Student: What surface does the binder cover on this target, a bacterial anti-anti-sigma factor?

Tutor: A largely nonpolar patch of helices and adjoining loops, bordered by charged side chains. Two of the binder's helices lie against it. All structures and binding effects here are computed, not measured.

Student: The target sequence is: MADTFQVTVRKEPNYAVLYTDGYINNTGGEKIAQECYKMLDEGIKNFILNLAKSPIVNSVGIAVLIELIERVREDGEKVIFCNCTPVISKTFKIMGLTQYAELYNDEKEAVAHIHS

The starting binder, our first parent sequence, is: SETEEIIERLKEKAEELAERVRRASGHRRVLRRLKAIYILLENLKRKIREHPEEVTLEEVEFQLDAFIEDLDELEDVVEYLEEEKRRGGGPPPR

Predicted complex (target, then binder):
């Protein structure tokens, strides 16, 4: 089956919010990463990943996200997450993604963190 | 345990593939992916050992199956990079 994974972006001067829709596997993770790499090259240093419409993630998707987080730490500032489903939150905890990035309940909290 | 033995074999595979990539081309994106897989396998092993009540066998097997599939695909990429080095060329388009 072809993946229908979608990413839409809201750019702000100092950060961008990525809204993902679909399964965060290898393909989904790569699409997120490519958008972030493009914006990092344009000078955006902070990325909020709003996962409200992503129902699940697998270990390979997480591997891609860690790759992204490390790249942003090198060339930017941070990647943070918000609106994770309970399934994604559990998977992130089990796999240790929380050692790499912070999770916030909603986008307002994530934006407040960027401004703090 | 059997799942911990599988985790160790997968970690060894990731290290083996990374060494092969370094010898062939040093492809940065592939090396980062293999490093991330290794770290995630370490984290999973630690979770199983230190907090077994937080995971189920089904959850662990689901994640290990995903890693097995990804490492198989990455091995194909590594073989492509090795063949490319033998021909002395750059990567063809996918």
């Amino acid at each position: 089956m072809a993946d229908t994974f979608q990413v839409t972006v809201r750019k702000e001067p100092n950060y961008a919010v990525l809204y993902t829709d679909g399964y965060i596997n290898n393909t989904g993770g790569e699409k997120i990463a490519q958008e972030c790499y493009k914006m990092l090259d344009e000078g955006i240093k902070n990325f909020i990943l709003n996962l409200a419409k992503s129902p699940i993630v697998n270990s390979v998707g997480i591997a891609v996200l860690i790759e992204l987080i490390e790249r942003v730490r090198e060339d930017g500032e941070k990647v943070i997450f918000c609106n994770c489903t309970p399934v994604i939150s559990k998977t992130f905890k089990i796999m240790g993604l929380t050692q790499y990035a912070e999770l916030y309940n909603d986008e307002k909290e994530a934006v407040a963190h960027i401004h703090s | 345990s059997e799942t911990e033995e599988i985790i160790e074999r997968l970690k060894e595979k990731a290290e083996e593939l990374a060494e092969r990539v370094r010898r062939a081309s040093g492809h940065r994106r592939v090396l980062r992916r293999l490093k991330a897989i290794y770290i995630l396998l370490e984290n999973l092993k630690r979770k199983i050992r230190e907090h077994p009540e937080e995971v189920t066998l089904e959850e662990v097997e689901f994640q290990l199956d995903a890693f097995i599939e990804d490492l198989d695909e990455l091995e194909d990429v590594v073989e492509y990079l090795e063949e490319e080095k033998r021909r002395g060329g750059g990567p063809p388009p996918r």

What does K35Y+N43T+E54F do?

Tutor: It is far less likely to bind, by the model, and has no reliable placement. Binder N43, in the second helix, originally hydrogen-bonds to the backbone of target M95, while K35 and E54 only graze the target. Threonine may be too short for that bond, but the edits cannot be separated.

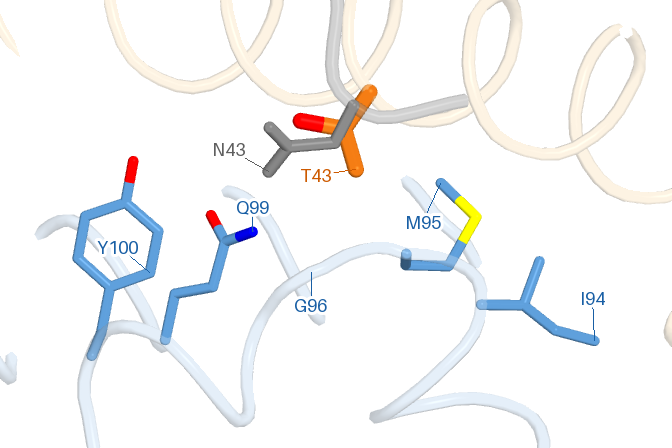
N43T near target M95 and G96, with the old side chain gray, the new one orange and target residues blue. Each close-up shows one of several predicted models, with close polar atoms joined by dashes; a bond that most other predictions lack is treated as absent in the text.

Student: And L40W+Q63S+F67L?

Tutor: Predicted affinity falls sharply, leaving the pose uncertain. All three original side chains rest against target M95, and Q63 also hydrogen-bonds to target S59. Enlarging one while shrinking two plausibly spoils their shared fit.

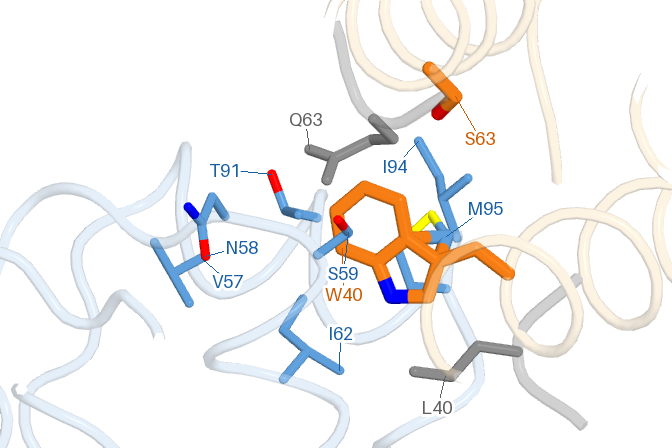
L40W+Q63S near target S59, I62 and M95.

Student: What about R29F+V55L+E59V?

Tutor: This is a much poorer predicted binder, with no dependable pose. It gives up salt bridges from binder R29 to target E30 and E67, and from binder E59 to target K90. It also enlarges the loop valine touching target I94.

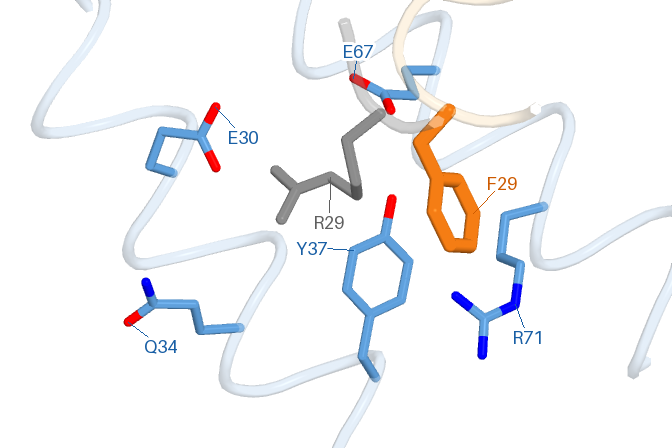
R29F near target E30 and E67.

Student: R33D+E54F+E73A?

Tutor: It is predicted to be very damaging, and the binder's placement becomes unclear. Binder R33 hydrogen-bonds to target N26 and pairs with E30, which an aspartate would probably repel. The other two positions make only glancing contact, though they may contribute.

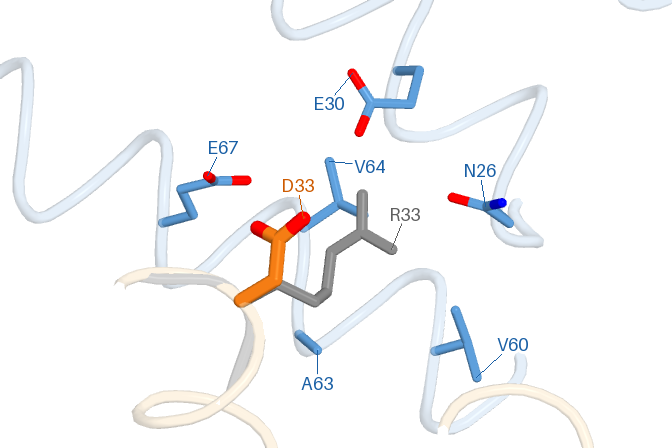
R33D, overlaid on the parent's pose, near target N26, E30 and E67.

Student: How does H27D+R29E+E53D fare?

Tutor: It is predicted to weaken binding. Binder position 29 loses both salt bridges and the pose shifts, while loop positions 27 and 53 make no lasting contact. Added negative charge may suit the target's acidic edge poorly.

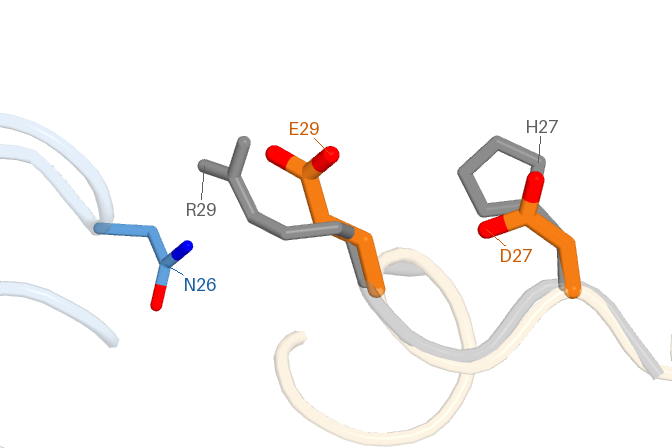
R29E+H27D near target N26, with the old binder overlaid on the new pose.

Student: And R29K+R33M+E54R?

Tutor: Predicted affinity drops steeply, and no trustworthy pose emerges. Lysine keeps the charge at binder position 29, but methionine cannot reproduce R33's salt bridge to target E30. That is a possible cause, though not an isolated one.

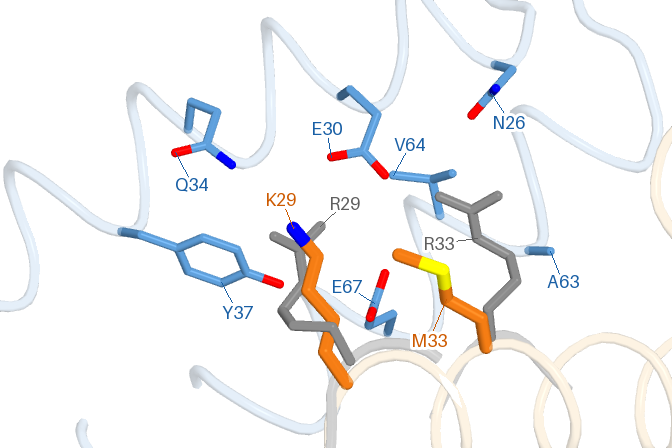
R33M+R29K, overlaid on the parent's pose, near target N26, E30 and E67.

Student: What does N43R do alone?

Tutor: It makes a poorer predicted binder. The arginine trades the hydrogen bond to target M95's backbone for contact with I66 and a salt bridge to E70. The pose shifts, and binder R29 and R32 each lose a salt bridge, so the new pairing apparently costs more than it brings.

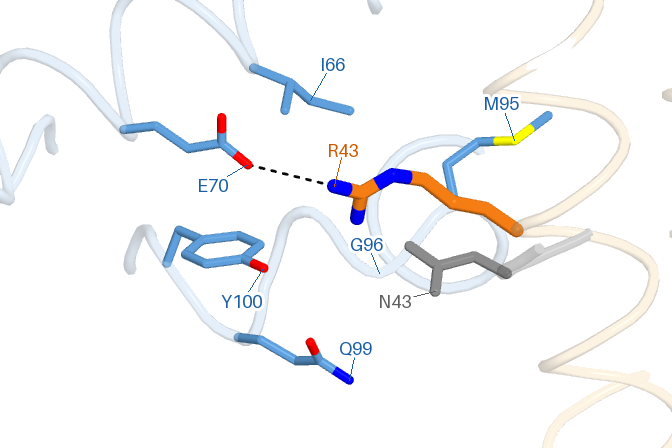
N43R near target I66, E70 and M95.

Student: What about D70Y?

Tutor: This variant is far more likely to bind, by the model, and becomes the parent sequence. In the binder's third helix, the aspartate lies against target V60, whereas tyrosine reaches both V60 and N26. An aromatic ring probably suits that nonpolar valine better than a charge does.

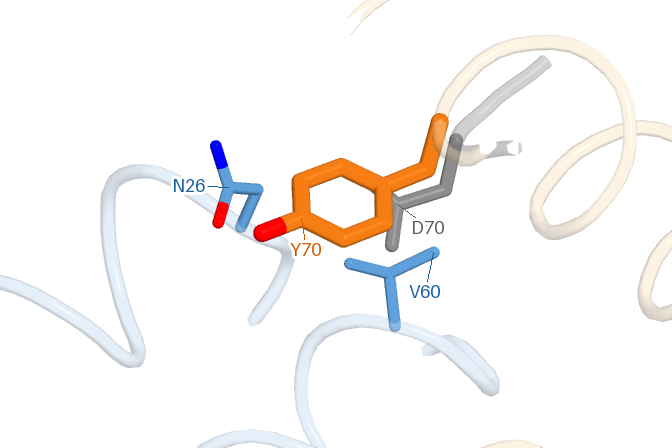
D70Y near target N26 and V60.

Student: Q63F?

Tutor: Predicted affinity is about unchanged, so the parent stays. Phenylalanine gives up the glutamine's hydrogen bond to the backbone of target S59 and adds contact with T91 and I94. Binder L44 meanwhile loses touch with target M95, so gains and losses may cancel.

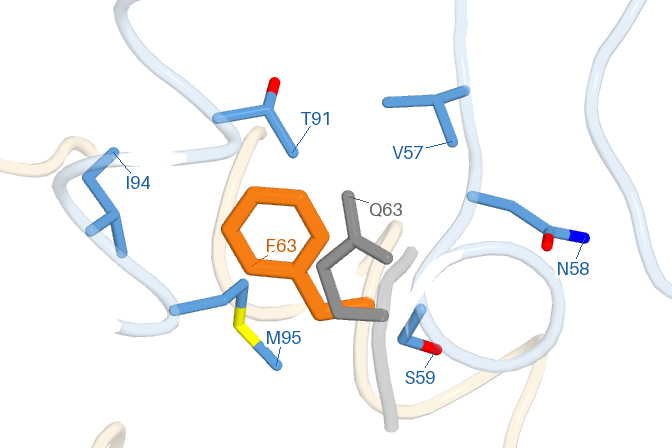
Q63F near target S59, T91, I94 and M95.

Student: And V60I in the binder?

Tutor: It is predicted to be tolerated, with no clear gain, and is not kept. Neither side chain at this third-helix position makes sustained contact with the target.

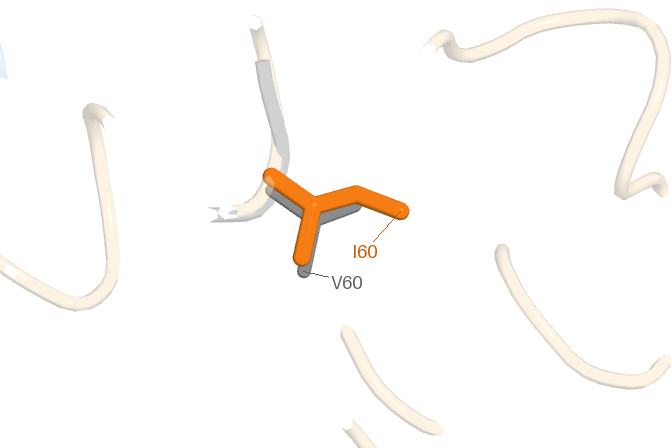
V60I, with no target residue close enough to draw.

Student: What about V60I+Q63L+E84R?

Tutor: The combination is predicted to strengthen binding, and all three edits enter the parent sequence. Leucine loses glutamine's side-chain hydrogen bond but still sits against target S59 and M95. Binder F62 gains contact with target I56, and binder F67 with target V60. Since I60 and R84 make no lasting contacts, leucine is the likeliest contributor, though this variant alone cannot show that.

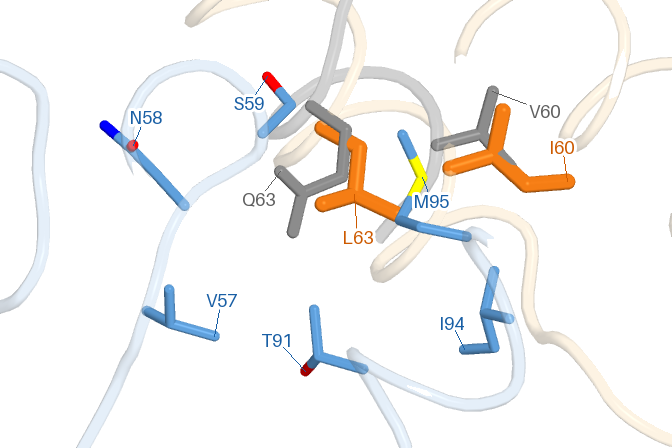
Q63L+V60I near target S59, I94 and M95.

Student: How does L44A fare?

Tutor: Predicted affinity falls. The leucine, in the binder's second helix, presses against target M95, while alanine only brushes M95 and I94. Binder F62 also loses target I56. The shorter side chain probably leaves the patch less well covered.

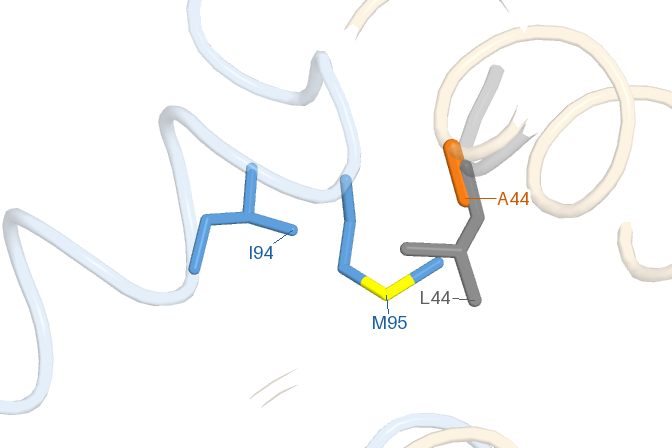
L44A near target I94 and M95.

Student: R32N+A36L+N43D?

Tutor: It is much less likely to bind, by the model, with no convincing pose. Binder A36 sits against target A63, where leucine may not fit. Aspartate at 43 cannot donate a hydrogen bond to a backbone carbonyl as asparagine can, and R32 has only slight contact with target E67 to lose. The blame cannot be divided.

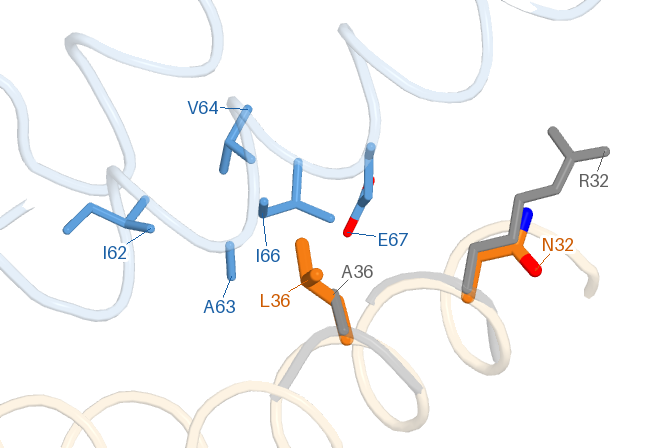
A36L+R32N, overlaid on the parent's pose, near target A63 and E67.

Student: And L40V?

Tutor: That is a poorer predicted binder. Binder L40 spans target I62, A63, I66 and M95, but valine reaches only A63 and M95. It is equally nonpolar in character, so the shortfall seems to be reach.

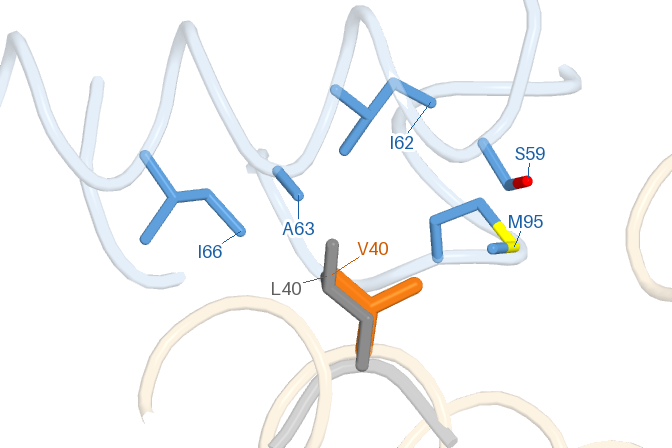
L40V near target I62, A63, I66 and M95.

Student: L40Y?

Tutor: It is predicted to weaken binding greatly. Tyrosine keeps target M95 but leaves I62, A63 and I66, touching L97 and hydrogen-bonding to E70 instead. The pose shifts, and binder R33 loses its bonds to target N26 and E30. The ring seems too large for leucine's place.

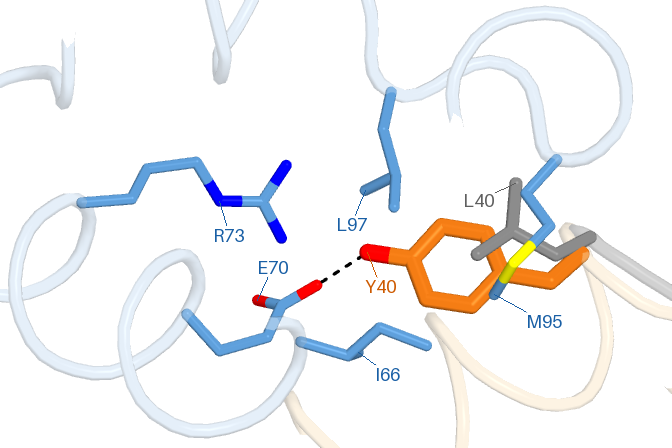
L40Y near target E70, M95 and L97, with the old binder overlaid on the new pose.

Student: L40K?

Tutor: Predicted affinity plunges, and the pose is unresolved. Lysine would bring a charge among the nonpolar target side chains surrounding the leucine, which is probably costly.

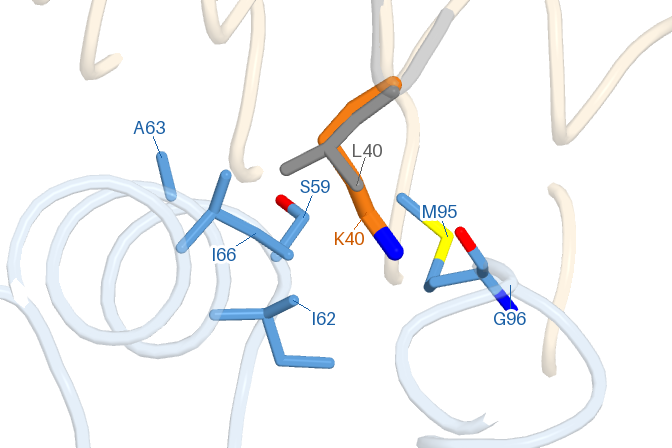
L40K, overlaid on the parent's pose, near target I62, I66 and M95.

Student: What does F62W do?

Tutor: It is about as likely to bind as the parent, by the model, and is not adopted. Binder F62 lies along a target loop at I56 and N58. Tryptophan touches V57 and N58 instead, apparently an even exchange.

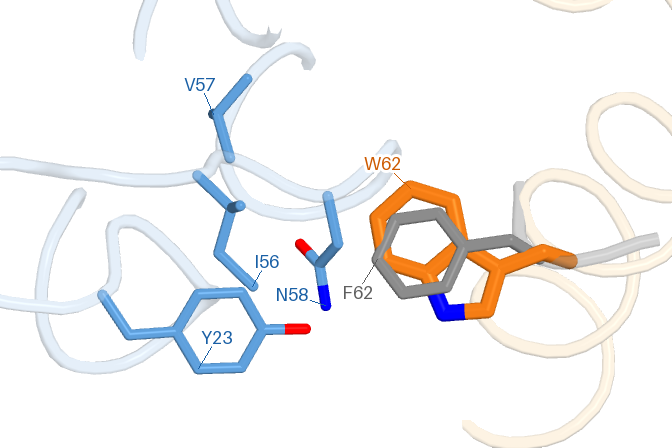
F62W near target I56, V57 and N58.

Student: And L63Q?

Tutor: The reversal is predicted to be damaging. Glutamine regains its hydrogen bond to target S59's backbone, yet binder R33 loses its hydrogen bonds to target N26 and E67. With I60 and R84 unchanged, this isolates a benefit from leucine, perhaps a snug nonpolar fit beside target M95 that the bulkier phenylalanine does not match.

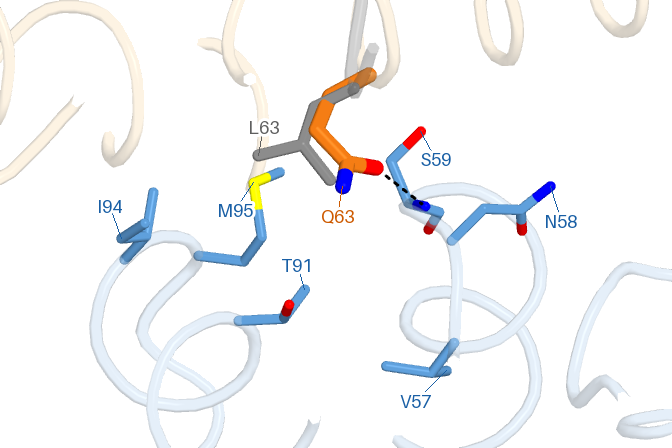
L63Q near target N58, S59 and M95.

Student: What about F62T?

Tutor: Predicted affinity holds roughly level, and the parent stays. Threonine gives up the contacts with target I56 and N58, which suggests that they contribute little.

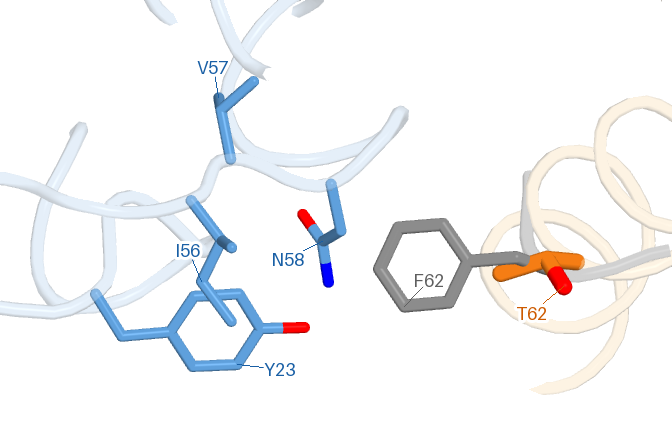
F62T near target I56, V57 and N58.

Student: Which design is best overall?

Tutor: The one carrying V60I+Q63L+D70Y+E84R. It is a far better predicted binder than the start, and its interface is modelled with confidence.

Its sequence is: SETEEIIERLKEKAEELAERVRRASGHRRVLRRLKAIYILLENLKRKIREHPEEVTLEEIEFLLDAFIEYLDELEDVVEYLEERKRRGGGPPPR

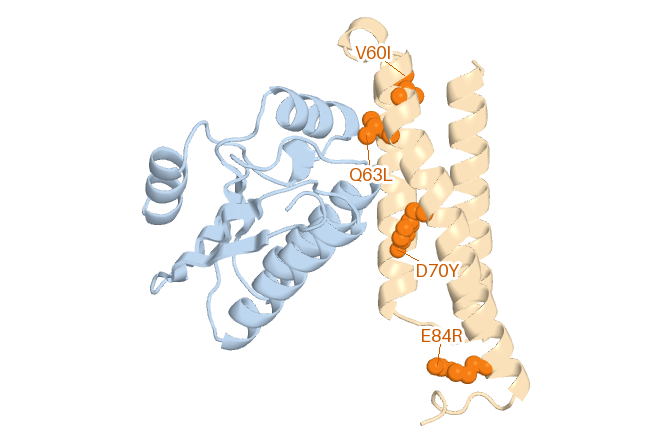
The final complex, with the target pale blue, the binder pale orange and side chains that differ from the start as orange spheres.

Student: So what does this target want from a binder?

Tutor: The predictions favor nonpolar cover around target M95, supplied by binder L40, L44, L63 and F67. Position 40 is demanding, with leucine preferred to smaller, aromatic or charged replacements. Leucine also beats alanine at 44 and glutamine at 63. Tyrosine at binder position 70, against target V60, gives the largest predicted gain, while binder position 62 accepts large or small side chains.

Around that center, they favor asparagine at 43 for the backbone of target M95. Binder R33 facing target E30 and E67, E59 facing target K90, and the small A36 also look worth keeping, although these change only alongside other edits. The things to avoid appear to be negative charge facing the target's acidic edge, charge or excess bulk at position 40, and new polar contacts that pull the binder out of its pose.